# Reading the interface of a minibinder against RimM

The binder covered a largely hydrophobic stretch of strands and loops on the ribosome maturation factor RimM, with charged and polar side chains around its edges. The 64-residue minibinder laid its third helix across this surface, while its first two helices contributed contacts at the margins.

Target sequence: MNSQAPHSYGFYLNQPLSELQTNNPESPDSLVVVGIILGSHGVYGELRIRVLSDVPHRFDQGETLYLASQPFRILSSSKGRSDNLILKLQGIDTPGAARDVVGQELSCRADSAPALPENEYFHYQLMGLQVITEEGEPLGRIAEIIITGSNDVYVVSGPDGEILLPALSQVVLQVNLEAGTMVVRLMDGLR

Starting binder: MKIRLTQEIIRELAENGQFDEFEELFYEEYKDKEVSEEEEEADFYIYKALFIGYYIRKRRRERR

Here is the predicted structure of the unmutated complex.
């Protein structure tokens, strides 16, 4: 029994509300990736999905997911190995149709965000921050933020290339907007 | 230890869609580490988040 669950995921809203309204809120701009289609399963067009979201009920029968910005109703959902699911989507009915969408992302509509919790920041606040390790090693500056179905991922661009950092509390130790810095802790093999 | 999961290796696995191989390499690396089950889980979330980030980024770049 694991009694030390990590911090909960999915409490970041990565854009201010005004930026969302400035960008036309059509389905693609308001969608959050929650899964990746890994392959075809079975003979009825079922999809094997890598799950990228830990929000409950998101993949329940009857829910709607978006694929290439088009809505598809979930007809069935069953657990696969690890973080995989087997989904049957209405309208994807043959193995050929399933194979045609392998590699594509599944999304859902973003939920309304509460007020940002302490230690959360809008994307515009984080862009360009100097990322340094606890030991003072500069890694680069935040050049891009990838929205996932769980945690954001920061792309840090430095002179020796790019590294990615997940927005997890065990990784991001401090954000100092006044100084323009972010202090991180990362395993040696990932630096 | 044979293969360590560096950023470069995680990126390569993610860009090639090799999810099962990524997981196998993580647990193979960690089976010999002296870390608690809780530490291993926390580390897995870090590695998984990187894999997902590289995967999504690659797919977005290909759609352009």
């Amino acid at each position: 029994m694991n009694s030390q669950a990590p911090h909960s995921y999915g409490f970041y809203l990565n854009q201010p509300l005004s930026e969302l309204q400035t960008n036309n809120p059509e389905s693609p701009d308001s969608l959050v990736v929650v899964g990746i289609i890994l392959g075809s399963h079975g003979v009825y067009g079922e999809l094997r999905i890598r799950v990228l979201s830990d929000v409950p009920h998101r993949f329940d029968q009857g829910e709607t997911l978006y694929l290439a910005s088009q809505p598809f109703r979930i007809l069935s959902s069953s657990k696969g190995r690890s973080d995989n699911l087997i989904l049957k989507l209405q309208g994807i009915d043959t193995p050929g149709a399933a194979r045609d969408v392998v590699g594509q992302e599944l999304s859902c509509r973003a939920d309304s965000a509460p007020a940002l919790p302490e230690n959360e920041y809008f994307h515009y606040q984080l862009m360009g921050l100097q990322v340094i390790t606890e030991e003072g090693e500069p890694l680069g500056r935040i050049a891009e933020i990838i929205i996932t179905g769980s945690n954001d991922v920061y792309v840090v661009s430095g002179p020796d290339g790019e590294i990615l950092l997940p927005a997890l509390s065990q990784v991001v130790l401090q954000v100092n907007l006044e100084a323009g810095t972010m202090v991180v802790r990362l395993m040696d093999g990932l630096r | 230890m044979k293969i360590r999961l560096t950023q470069e290796i995680i990126r390569e696995l993610a860009e090639n869609g090799q999810f099962d191989e990524f997981e196998e390499l993580f647990y193979e690396e960690y089976k010999d580490k002296e870390v608690s089950e809780e530490e291993e889980e926390a580390d897995f979330y870090i590695y998984k988040a990187l894999f997902i980030g590289y995967y999504i980024r690659k797919r977005r770049r290909e759609r352009r």

Every structure and outcome here was computed, and none was measured in the lab. Each mutant was compared with the parent sequence, meaning the best design up to that point, and all mutations were in the binder.

## Q7V

Q7V in helix 1 was predicted to diminish binding. Gln7 had packed against the target's Ile163 and Leu190 and hydrogen-bonded to the backbone of Leu164 and Leu190. Valine touched Leu190 and Arg191, but its side chain cannot form hydrogen bonds, so the loss of those anchors probably explains the result.

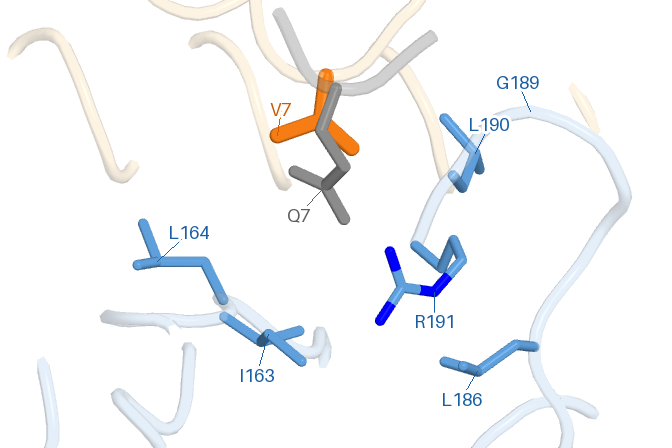
Q7V near the target's Ile163, Leu164, Leu190 and Arg191, with the old side chain in gray, the new one in orange and target residues in blue. The close-ups each come from a single predicted structure, whose polar contacts are dashed; the discussion ignores those that don't recur across predictions.

## A49D

With A49D in helix 3, predicted affinity rose. Alanine had only packed against the target's Pro166. Aspartate kept that contact and added hydrogen bonds to Ser150 and Asn151, which apparently outweighed the like charge of the target's nearby Asp54. Elsewhere, the binder's Arg59 gained a salt bridge to Glu105, while Arg57 lost one to Glu144. This mutant became the parent sequence.

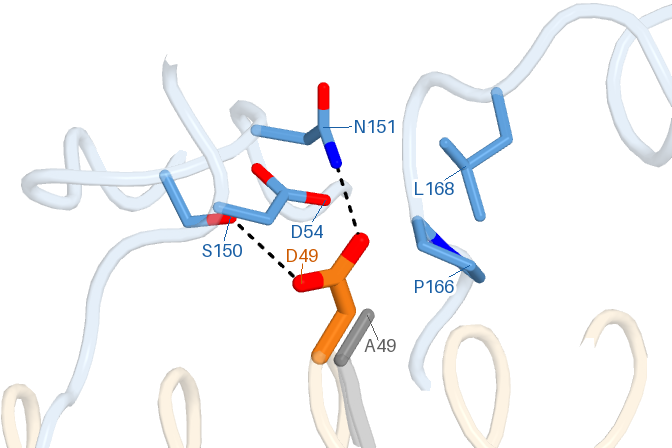
A49D beside the target's Asp54, Ser150, Asn151 and Pro166.

## Y55M

The predicted effect of Y55M was strongly negative. Tyr55, in helix 3, had rested on the target's Ile36 and Leu52 and hydrogen-bonded to Glu105. Methionine, with neither ring nor hydroxyl, found no lasting contact. The binder shifted, and its Phe19 and Asp20 lost their hold on the target's Arg50.

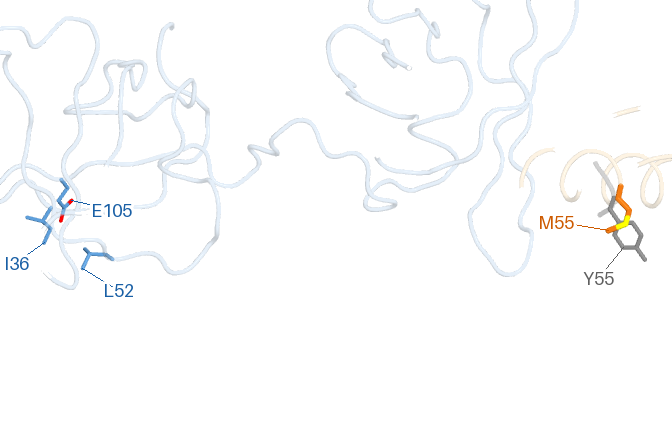
Y55M with the target's Ile36, Leu52 and Glu105.

## G53W

G53W was predicted to destabilize the complex severely. Gly53, in helix 3, had only grazed the target's Ile146, Thr148, Val153 and Leu164. With tryptophan, the binder could not be placed reliably. The helix probably lay too close to the target here to admit a bulky ring.

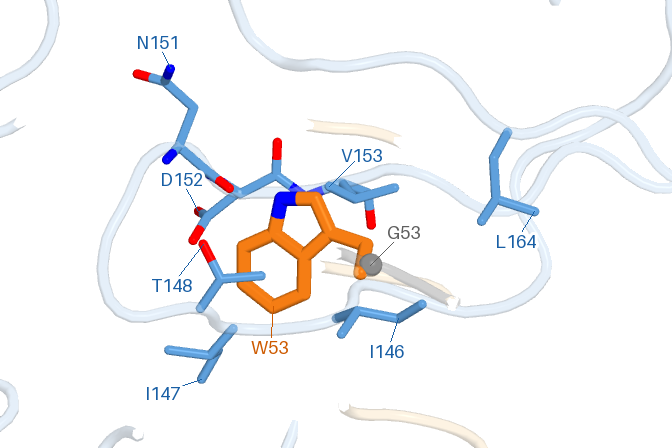
G53W laid onto the parent's pose, among the target's Ile146, Thr148, Val153 and Leu164.

## L50N

Predicted affinity fell sharply with L50N. In the middle of helix 3, leucine had contacted the target's Leu164, Leu165, Pro166 and Leu190, whereas asparagine reached only Leu164. The binder's Asp49 also lost its hydrogen bond to Ser150. A polar amide was likely costly in such nonpolar surroundings.

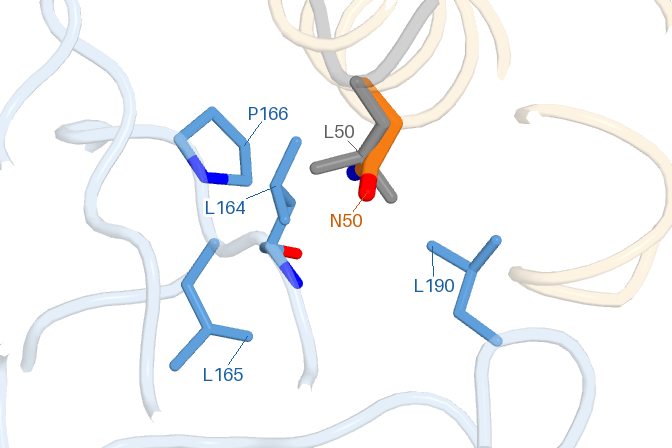
L50N against the target's Leu164, Leu165, Pro166 and Leu190.

## D49K

Reversing a charge with D49K was predicted to diminish binding. Lysine removed the like-charge pairing with the target's Asp54 and hydrogen-bonded to Thr148, Ser150 and the Asn151 backbone, so its own contacts do not explain the decline. The cost may have arisen elsewhere, since the binder's Asp20, Lys48 and Tyr55 lost polar links to the target's Arg50, Val51 and Glu105, respectively.

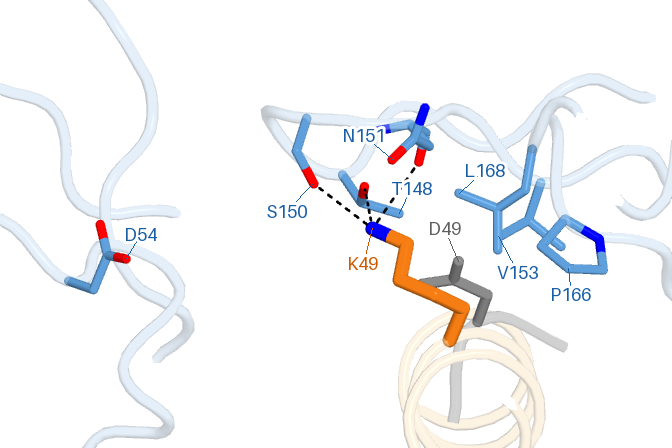
D49K near the target's Asp54, Thr148, Ser150 and Asn151.

## A42R

A42R left predicted affinity about where it was. Both alanine and arginine merely brushed the target's Gln170, suggesting that this helix 3 position had room for a long side chain but offered it no useful partner. The parent sequence kept alanine.

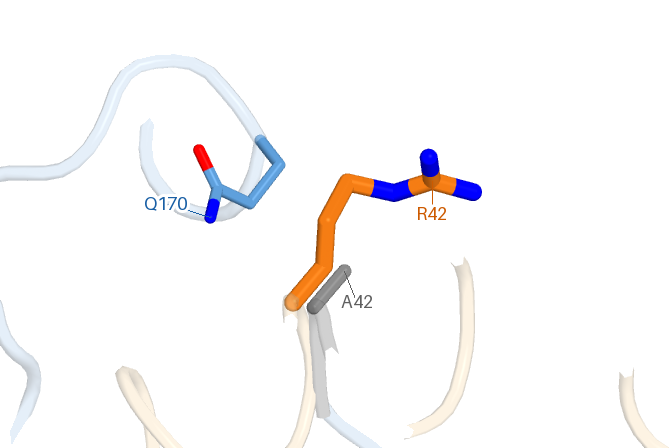
A42R next to the target's Gln170.

## K48F

For K48F in helix 3, the predicted effect was large and negative. Lysine had formed a salt bridge with the target's Asp83 and a hydrogen bond to the Val51 backbone. Phenylalanine could make neither and packed against Leu38 and Arg50 instead. The binder moved, and its Phe19 and Asp20 lost contact with Arg50, so the new packing seems to have come at the expense of existing interactions.

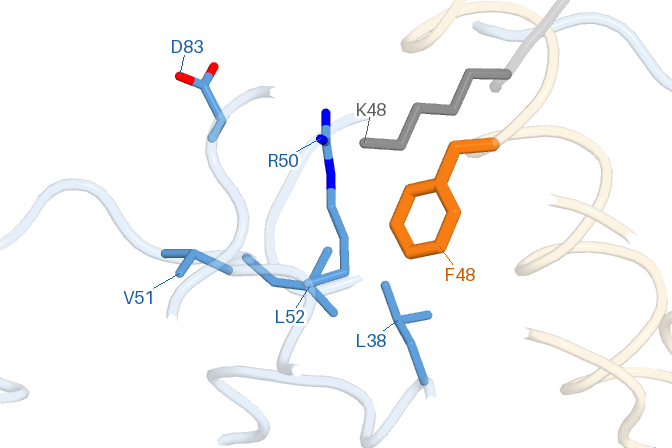
K48F among the target's Leu38, Arg50, Val51 and Asp83.

## I56L

I56L was predicted to make little difference to binding. Isoleucine in this helix 3 position had packed against the target's Ile146 and Thr148, while leucine touched Val33 and Thr148. Trading one hydrophobic neighbor for another appeared roughly even, although the binder's Tyr55 lost its hydrogen bond to Glu105. Isoleucine was retained.

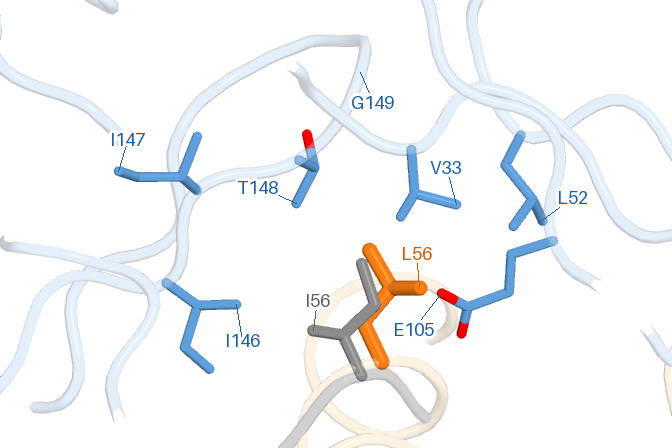
I56L with the target's Val33, Ile146 and Thr148.

## Y55V

Y55V was predicted to destabilize the complex greatly. Valine kept none of tyrosine's contacts with the target's Ile36, Leu52 and Glu105, and the binder again slid into a pose where Phe19 and Asp20 no longer engaged Arg50. Together with the methionine mutant, this suggested that hydrophobicity alone was insufficient, though the roles of the ring and the hydroxyl were not separated.

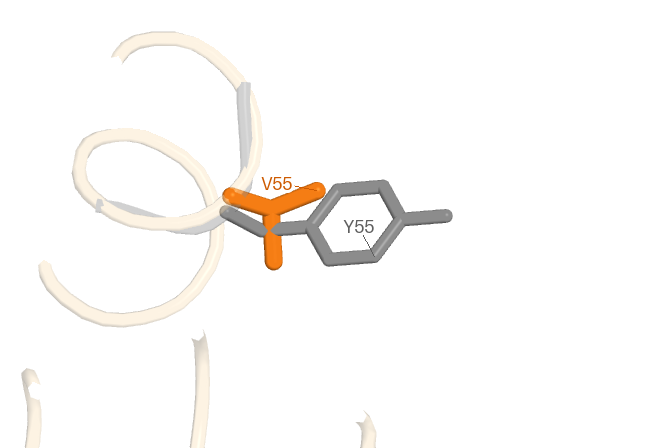
Y55V with the old binder laid onto the new pose, where no target residue is close enough to be drawn.

## R4E

The predicted effect of R4E, in the loop before helix 1, was essentially neutral. Arginine had lain at the fringe of the target's Asp188 and Gly189, and glutamate only skimmed Gly189. Neither made a firm interaction, which probably explains why the charge mattered so little. Arg4 stayed.

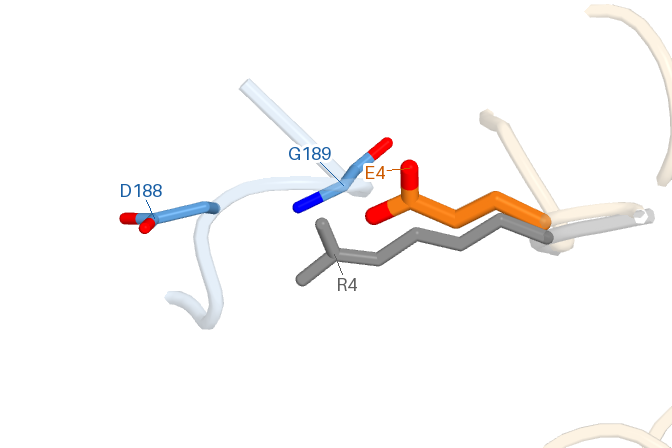
R4E near the target's Asp188 and Gly189.

## Y47W

Y47W lowered predicted affinity. Tyr47, in helix 3, had packed against the target's Met187 and Leu190, and tryptophan kept both and added Gly189. Around it, the binder's Ile46 gained contact with Leu190 while Leu50 lost it. The larger ring may have disturbed the local fit, but the contacts give no clear cause.

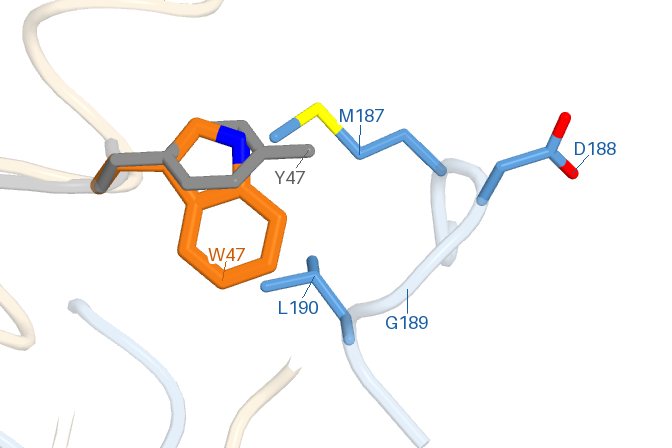
Y47W against the target's Met187, Gly189 and Leu190.

## L50V

L50V was predicted to boost binding. Valine kept only the target's Leu164 from leucine's partners, giving up Leu165, Pro166 and Leu190, while the binder's Tyr45 gained packing against the target's Asp54.

Asparagine had been left with the same partner and had fared far worse, so the difference probably lay in valine's nonpolar character. Its smaller size may have let the helix settle better than leucine did, although the contacts do not establish that. The mutation joined A49D in the parent sequence.

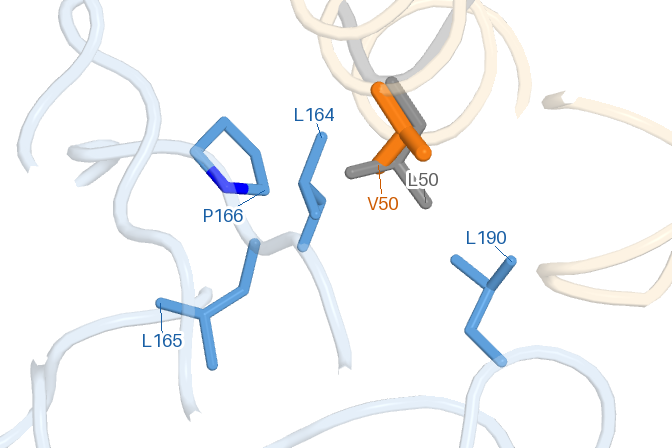
L50V beside the target's Leu164, Leu165, Pro166 and Leu190.

## Y54M

With Y54M in helix 3, predicted affinity dropped steeply. Both tyrosine and methionine packed against the target's Leu164, so the direct contact did not account for it. However, the binder's Tyr55 lost contact with the target's Leu52, and Phe19 lost contact with Arg50. The rigid ring may have helped hold the binder in position.

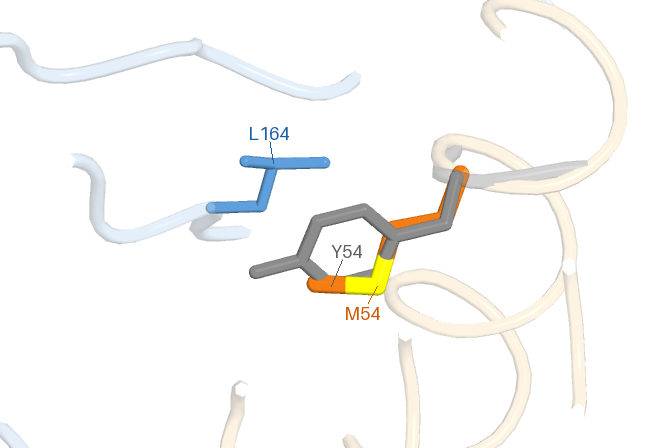
Y54M near the target's Leu164, with the old binder laid onto the new pose.

## I46L

I46L in helix 3 had a negative predicted effect. Both isomers packed against the target's Pro166, Val171 and Met187, but leucine exchanged Gln170 for Leu168. Farther along the helix, the binder's Arg60 lost its hydrogen bond to the Ile147 backbone. This site appeared sensitive to where the side chain branched.

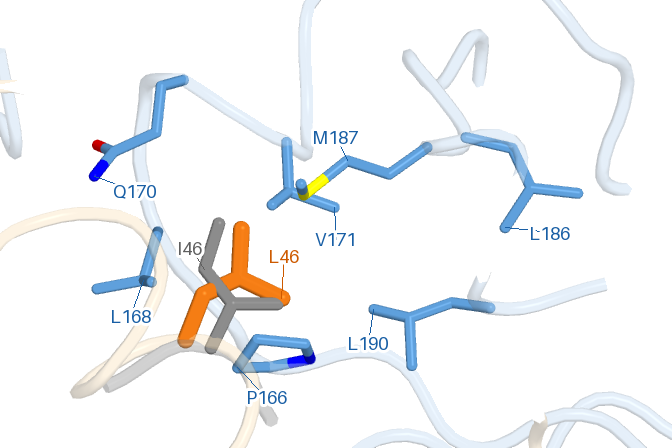
I46L among the target's Pro166, Leu168, Gln170, Val171 and Met187.

## I52D

I52D was predicted to diminish binding drastically. The binder's Ile52, in helix 3, had packed against the target's Leu52 and Thr148, and with aspartate no trustworthy binding arrangement emerged. The mutation likely removed hydrophobic packing while forcing a charge into a site that could not compensate for it.

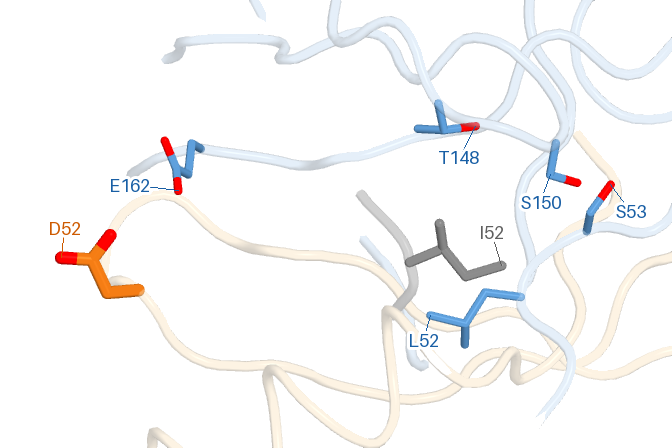
I52D laid onto the parent's pose, near the target's Leu52 and Thr148.

## What this RimM surface wants from a binder

The best design carried A49D and L50V. Its predicted binding was far better than that of the starting binder, and its interface was modelled with confidence.

Final binder: MKIRLTQEIIRELAENGQFDEFEELFYEEYKDKEVSEEEEEADFYIYKDVFIGYYIRKRRRERR

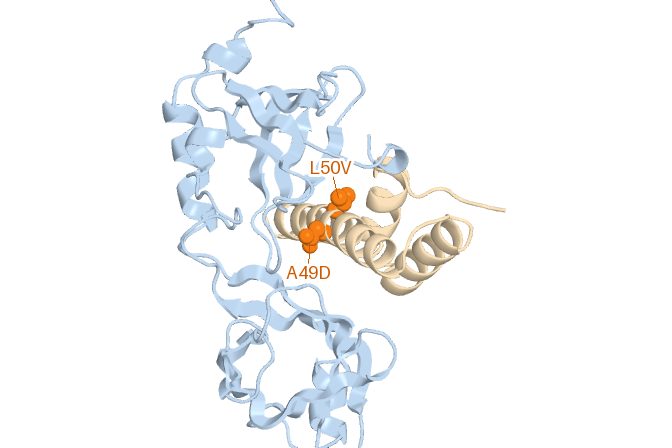
The whole final complex, with the target in pale blue, the binder in pale orange and the side chains changed by A49D and L50V as orange spheres.

The predictions favored a closely fitted helix 3 with a hydrophobic center. That meant the binder's Ile46 against the target's Pro166, Val171 and Met187, a compact nonpolar Val50 on Leu164, and Ile52 on Leu52 and Thr148. Glycine suited the tight approach at binder position 53, while position 56 accepted isoleucine or leucine. Tyrosine was preferred at binder positions 47, 54 and 55, with particularly large predicted penalties for replacing the latter two.

Around that center, the predictions favored specific polar partners: the binder's Gln7 for the Leu164 and Leu190 backbone, Lys48 for the Val51 backbone, and Asp49 for Ser150 and Asn151. The binder's Asp20 and Glu23 paired with the target's Arg50, and its helix 3 arginines with Glu105 and Glu162, though none was mutated. Binder positions 4 and 42 tolerated the changes tried.

By these predictions, a binder should avoid bulky rings at positions 48 and 53, polar or charged side chains at 50 and 52, and aliphatic substitutes for its tyrosines at 54 and 55.